# Side-chain replacements in a nanobody against a NIPSNAP family protein

The target is a NIPSNAP family protein from Chloroflexota, or possibly one domain of it.

Target sequence: MIYEMRTYETMPGKLQKLNDRFEHVTLGYFDKYNIRTVGFWTEDVGTNNRLVYLLEFDNLAQRDEAWAKFRADEDRIKAFDESEKDGPLVAKIYNTILKPTSYSQLK

Starting nanobody sequence: QVQLVESGGGVVQPGRSLRLSCAASGFTLSKYWTGWYRQAPGKQRELVASITRVTGSINYADSVKGRFTISRDNSKNTMYLQMNSLKPEDTAVYYCATLDHDGDYLEWYWGQGTQVTVSS

This is the structural model for those sequences.
Amino acid sequence: MIYEMRTYETMPGKLQKLNDRFEHVTLGYFDKYNIRTVGFWTEDVGTNNRLVYLLEFDNLAQRDEAWAKFRADEDRIKAFDESEKDGPLVAKIYNTILKPTSYSQLK
Amino acid sequence: QVQLVESGGGVVQPGRSLRLSCAASGFTLSKYWTGWYRQAPGKQRELVASITRVTGSINYADSVKGRFTISRDNSKNTMYLQMNSLKPEDTAVYYCATLDHDGDYLEWYWGQGTQVTVSS
Repeated sequence: MIYEMRTYETMPGKLQKLNDRFEHVTLGYFDKYNIRTVGFWTEDVGTNNRLVYLLEFDNLAQRDEAWAKFRADEDRIKAFDESEKDGPLVAKIYNTILKPTSYSQLK
Repeated sequence: QVQLVESGGGVVQPGRSLRLSCAASGFTLSKYWTGWYRQAPGKQRELVASITRVTGSINYADSVKGRFTISRDNSKNTMYLQMNSLKPEDTAVYYCATLDHDGDYLEWYWGQGTQVTVSS
């Protein structure tokens, strides 16, 4: 398995709307395209404008195919466009592709 | 290279009008989310007007509805903000912005800003 850690830095005041979009829109499309989720976190100590989440893929080929299908889904594109009528939600995305260590509980 | 260059700012009296321009190079404006932000001294940058990427929906901040109009001239690859009935509260640096977002990756592009000052 490989893992992708993603950190979204939101535009000012947009964290709640980003969480709402993940819960009510994005997770459905993740399910549709086999983008498997490990967890979602906000920072209890840190900043008030970040969402961190961890994804699981079989390999890079499966990751690339899943994201390509997610990006191309016209219903998802329209739903995201609608969610951003009052401006984009996200200022920056940081991502890291991770491989487990031999002692990791996620392998 | 992607560039956004604002122009048209200045000092005007209350009730007057200005038209801001944002000339884009290195990409096609009409294929991206585009908008105008402003930042007054000591305040956070706020969205003033925008055009969404796919549907082309136009939105305005409540404080400028009915006074400001966003538009785009695709032949000149230029976005505009027509600002009518200007108030002292509209004094700010105005920035044009575009967002390149493919659902996986995202990149913001910002202009350098143009000053608008509304005072008697």

All structures and binding effects described here are predicted by computation, and none is measured.

Round 1. Carrying D104K+L106Y, the nanobody is predicted to bind more weakly than the template, meaning the best design so far, here the starting sequence. In CDR3, Asp104 forms salt bridges with the target's Arg6, Arg63 and Arg71, whereas Lys104 brings a presumably repulsive charge near the last two. Tyr106 hydrogen-bonds to target Arg21 but loses the leucine's contact with Lys92. Neither replacement is kept.

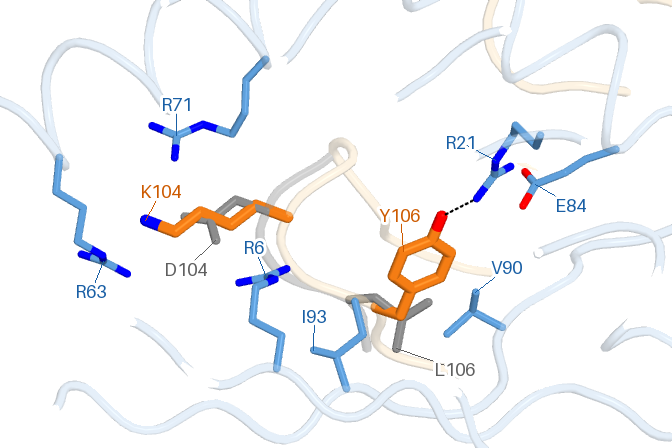
D104K+L106Y, with old side chains gray, new ones orange and target residues blue, including Arg6, Arg21, Arg63 and Arg71. In every panel, a dashed line is a polar contact in that particular model; the text follows the consensus of the predictions, so the two can differ.

Round 2. The predicted interface for D102Q+D104Y is worse than that of the template, which stands. Gln102 trades packing on target Arg71 for a backbone hydrogen bond with Arg76. Tyr104 hydrogen-bonds to target Arg63 but gives up the aspartate's salt bridges. Both positions thus release Arg71, which may explain the decline.

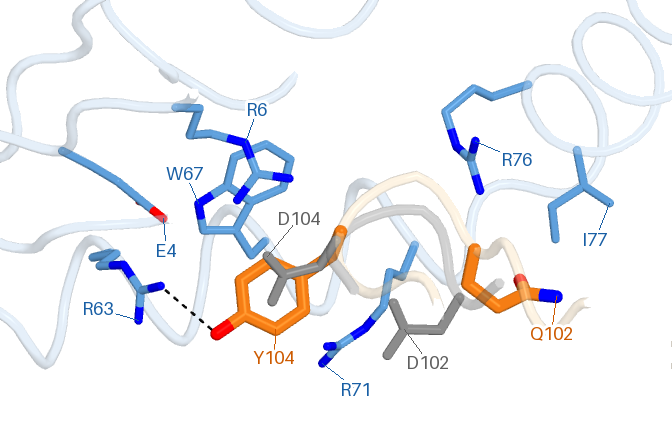
D102Q+D104Y beside target Arg63, Trp67, Arg71 and Arg76.

Round 3. For D102E+L106E, the computed binding verdict is unfavorable, and the pair is dropped. No reliable bound arrangement emerges, so the new contacts are unknown. Leu106 lies against target Val90, Lys92 and Ile93, a largely nonpolar surface that plausibly suits a carboxylate poorly.

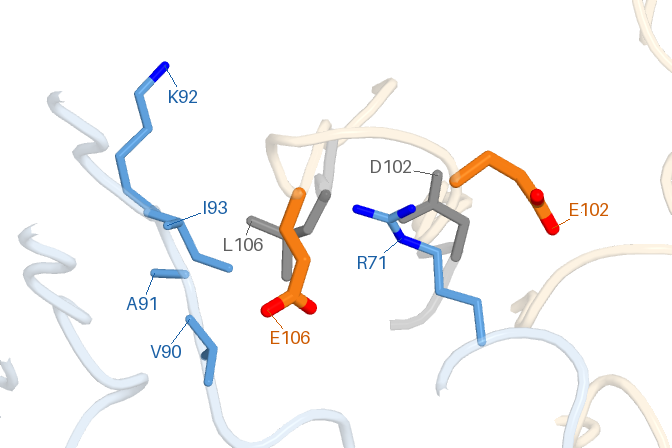
D102E+L106E with target Arg71, Val90, Lys92 and Ile93.

Round 4. With G56L, the nanobody is predicted to be a stronger binder and becomes the template. Neither glycine nor leucine at this CDR2 position touches the target consistently, so direct contacts do not explain the gain. The effect may be indirect: among other shifts, binder Thr55 now rests on target Lys78 and Asp81, and binder Asn59 hydrogen-bonds to target Asp86.

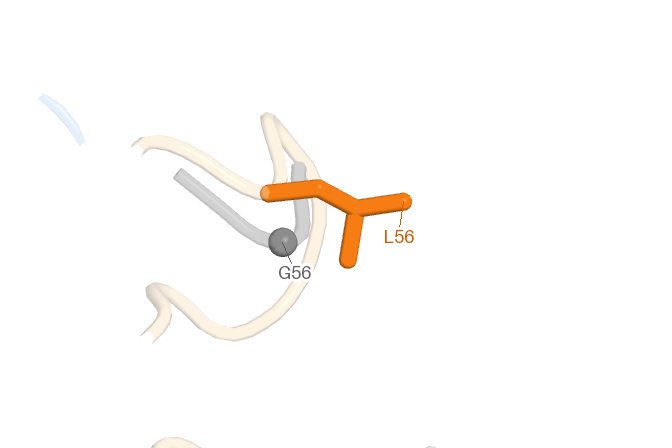
G56L, with no target residue near enough to be drawn.

Round 5. The interface for G103I+D104V is expected to be worse than the template's, so neither is retained. Where Gly103 only grazes the target, Ile103 packs against its Phe70, Arg71 and Phe80. Val104 still meets target Trp67 but loses the salt bridge to Arg71, a cost the added packing may fail to repay.

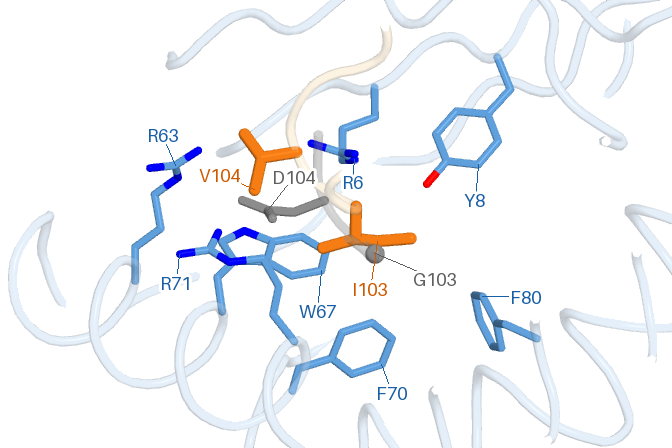
G103I+D104V among target Trp67, Phe70, Arg71 and Phe80.

Round 6. For W33R+R53Y, the predicted verdict is strongly unfavorable. In the template, which is kept, Trp33 of CDR1 lies on target Pro88, and Arg53 of CDR2 makes a backbone hydrogen bond with target Asp81. The variant cannot be placed on the target with confidence, so contacts cannot show which replacement does the harm.

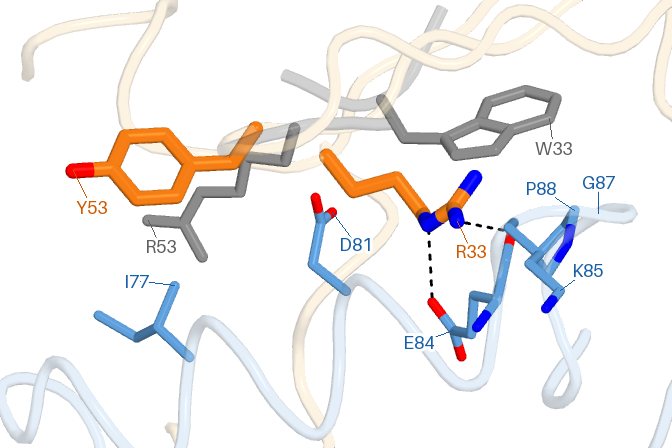
W33R+R53Y with target Ile77, Asp81, Glu84 and Pro88.

Round 7. Carrying D102Y+L106I, the nanobody is expected to bind much like the template, which stays. Tyr102 keeps the aspartate's packing on target Arg71 without its salt bridge. Ile106, like leucine, covers target Val90 and Ile93, and it adds Ala91, consistent with this strand accepting either aliphatic shape.

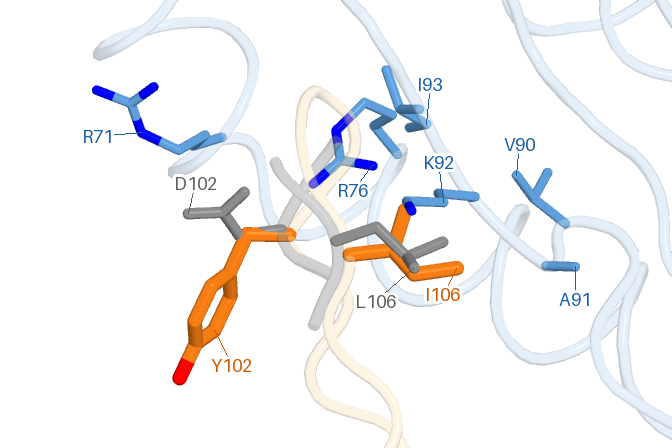
D102Y+L106I near target Arg71, Val90, Ala91 and Ile93.

Round 8. The modelled interface for W33Y+N59Q is far worse than the template's, and the pair is discarded. Tyr33 still touches target Pro88, while Gln59 exchanges the asparagine's hydrogen bond to target Asp86 for bonds to the backbone of Asp86 and Gly87. Distant losses may matter, including binder Asp102's salt bridge to target Arg71 and binder Trp108's contact with target Met11.

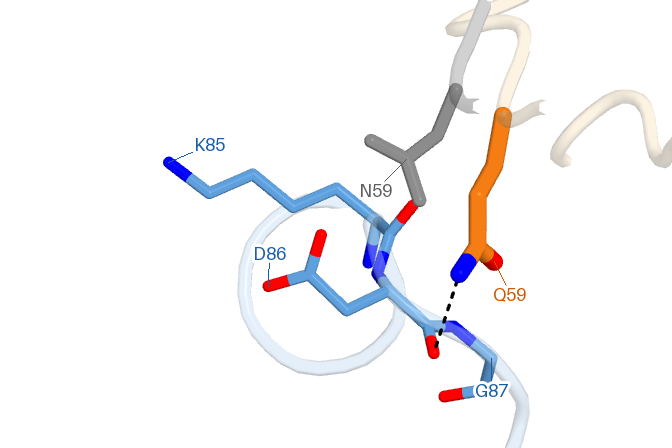
N59Q beside target Lys85, Asp86 and Gly87.

Round 9. For W33M, the predicted verdict is neutral, and tryptophan stays. The flexible methionine preserves contact with target Pro88 and also reaches Glu84 and Gly87. The binder shifts, and its Asn59 loses the hydrogen bond to target Asp86. Nonpolar packing at position 33 apparently does not require a ring.

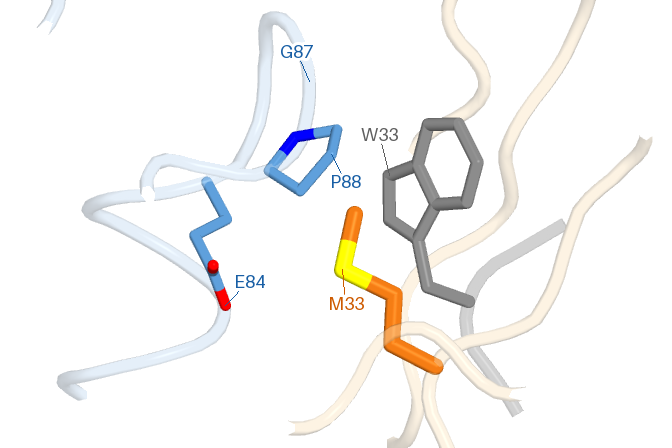
W33M against target Glu84, Gly87 and Pro88.

Round 10. With T52I+D102Y, the nanobody is predicted to be a far weaker binder, so the template holds. Ile52 keeps the threonine's contact with target Asp81 and adds Lys85, but nearby binder Thr55 loses its hydrogen bonds to Asp81. Tyr102 again forfeits a salt bridge. Since round 7 tolerates that tyrosine, suspicion falls on a nonpolar Ile52 disturbing CDR2, although it is not tested alone.

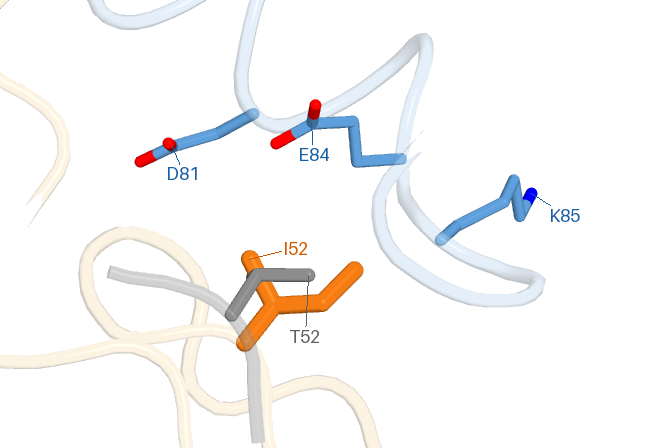
T52I beside target Asp81, Glu84 and Lys85.

Round 11. The computed interface for L99V+D104S is better than the template's, and both replacements are carried forward. In CDR3, the smaller Val99 retains contact with target Pro88. Ser104 turns the salt bridge with target Arg71 into a hydrogen bond, suggesting that negative charge is dispensable here. Binder Trp33 also gains a hydrogen bond to the backbone of target Glu84. Neither replacement can be credited separately.

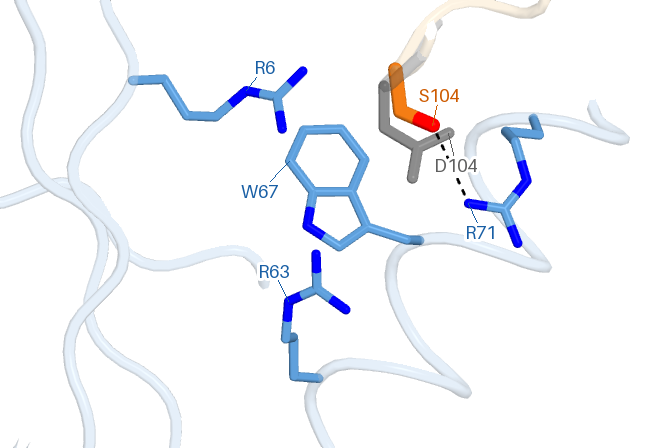
D104S among target Arg6, Arg63, Trp67 and Arg71.

Round 12. For S104Y+Y105T, the predicted verdict is favorable, giving a new template. Tyr104 loses the serine's hydrogen bond to target Arg71 but bonds to Glu4, Arg63 and Asn95 while packing on Arg6, Trp67 and Arg71. Binder position 105 has little target contact before or after. Tyr104 also appears in the unfavorable round 2, so its value probably depends on its neighbors, here including Asp102 and Thr105.

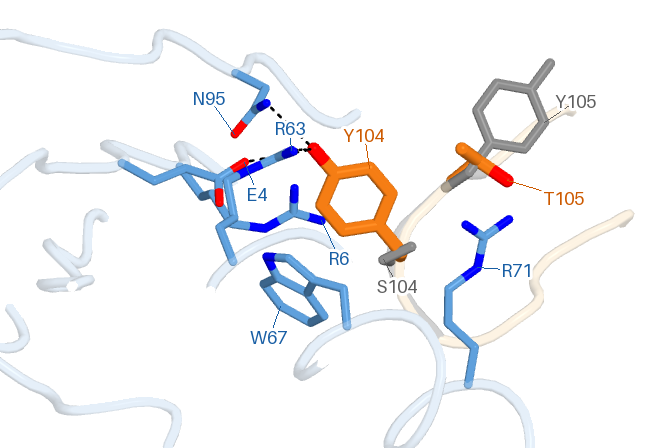
S104Y+Y105T among target Glu4, Arg6, Arg63, Trp67, Arg71 and Asn95.

Round 13. Carrying N59S+Y104W, the nanobody is expected to bind more weakly, and the template is unchanged. Ser59 preserves the hydrogen bond to target Asp86. Trp104 still lies against target Trp67 and Arg71, but without the tyrosine hydroxyl it loses the bonds to Glu4, Arg63 and Asn95, a plausible source of the decline.

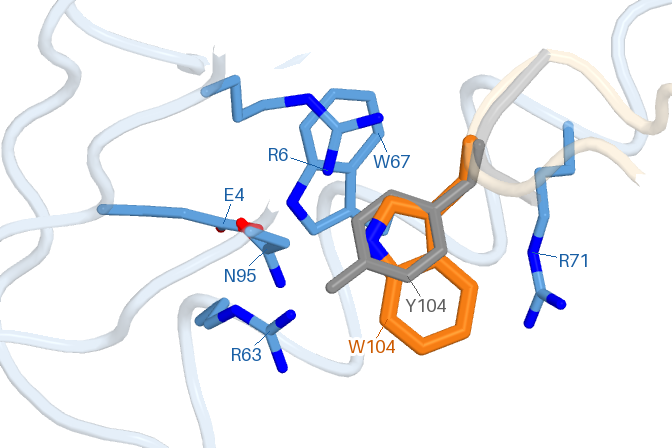
Y104W near target Glu4, Arg63, Trp67, Arg71 and Asn95.

Round 14. The predicted interface for T55H is about equal to the template's, so threonine remains. Histidine maintains the backbone and side-chain hydrogen bonds to target Asp81 and adds packing on Lys78. Binder Ser50 loses its bond to the backbone of target Lys85, perhaps offsetting that gain.

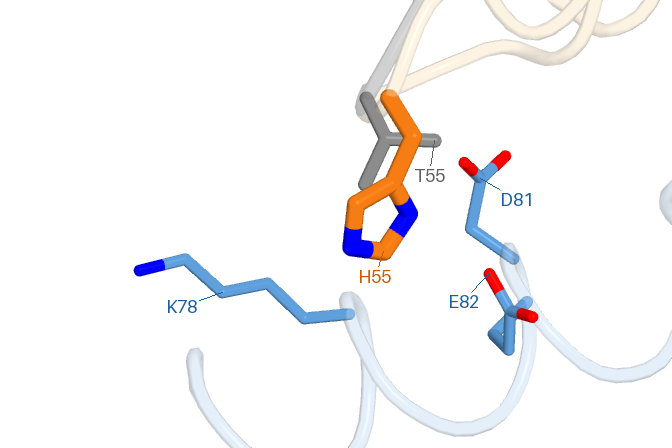
T55H beside target Lys78, Asp81 and Glu82.

Round 15. For V99W+Y104Q, the computed verdict is strongly unfavorable, and neither is adopted. Gln104 hydrogen-bonds to target Arg71 but lacks the tyrosine's bonds to Glu4, Arg63 and Asn95. Trp99 spreads from target Pro88 onto Glu84 and Val90. Its bulk may displace other binder residues, since Trp33, Leu47 and Ser50 all lose contacts.

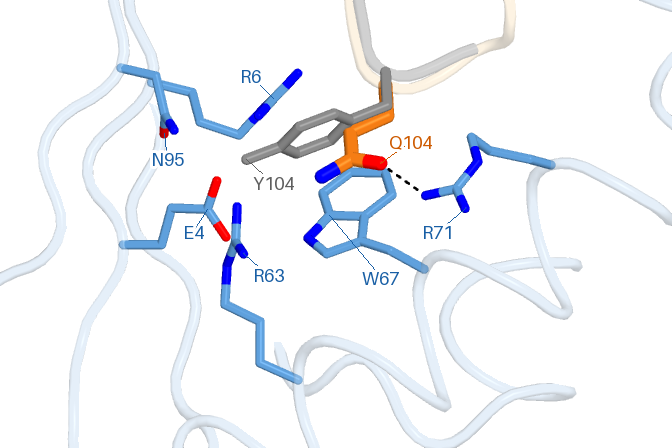
Y104Q among target Glu4, Arg63, Arg71 and Asn95.

Round 16. With D102E+L106H, the nanobody is predicted to bind far more weakly than the template, which stands. Despite keeping its charge, Glu102 loses the salt bridge and only brushes target Arg71. His106 hydrogen-bonds to the backbone of target Val90 but gives up the leucine's packing on Ala91 and Lys92.

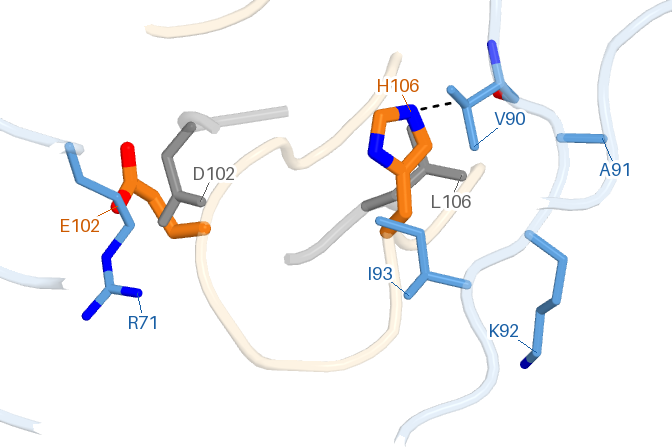
D102E+L106H near target Arg71, Val90, Ala91, Lys92 and Ile93.

Round 17. The modelled interface for L106H alone is far worse than the template's, and leucine stays. Histidine again bonds to the backbone of target Val90 and loses Ala91 and Lys92. This replacement is therefore enough for a large predicted loss, probably because a polar ring covers the strand less well than an aliphatic chain.

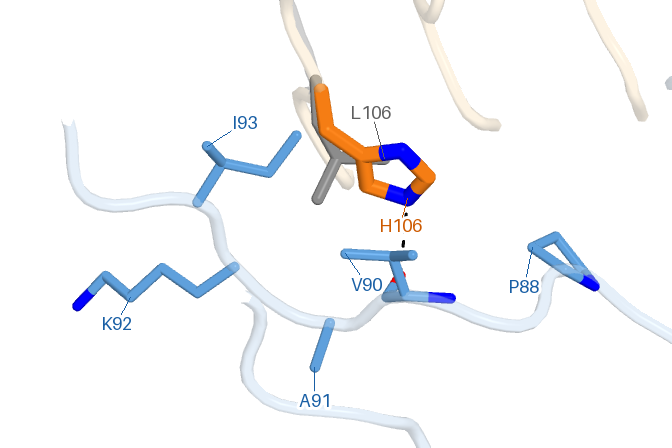
L106H against target Val90, Ala91, Lys92 and Ile93.

The best design in the series is that of round 12, which differs from the start by G56L+L99V+D104Y+Y105T. It is predicted to bind far better than the start, and its interface is modelled with confidence.

Final nanobody sequence: QVQLVESGGGVVQPGRSLRLSCAASGFTLSKYWTGWYRQAPGKQRELVASITRVTLSINYADSVKGRFTISRDNSKNTMYLQMNSLKPEDTAVYYCATVDHDGYTLEWYWGQGTQVTVSS

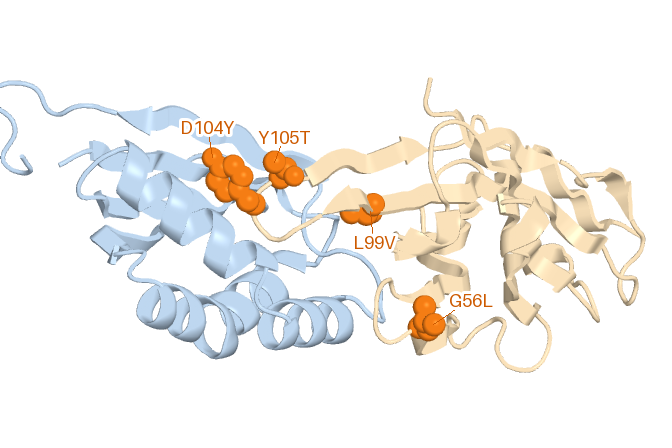
The final complex, with the target pale blue, the binder pale orange and side chains that differ from the start as orange spheres.

Against this target, the predictions favor a CDR3 that combines polar and nonpolar contacts. Tyr104, accompanied by Thr105, offers a ring to target Arg6, Trp67 and Arg71 and hydrogen bonds to Glu4, Arg63 and Asn95, while binder Asp102 pairs with Arg71. An aliphatic residue at 106 covers the target strand from Val90 to Ile93. Binder Val99, Trp108 and tryptophan or methionine at 33 meet target Pro88. In CDR2, the predictions favor Leu56, hydrogen bonds from positions 52 to 55 to target Asp81, and a short polar residue at 59 facing target Asp86.

They disfavor histidine at 106 most clearly. On the evidence of paired replacements only, they also argue against glutamate at 102 or 106, lysine, valine, tryptophan or glutamine at 104, tryptophan at 99, isoleucine at 52, and arginine or tyrosine at 33.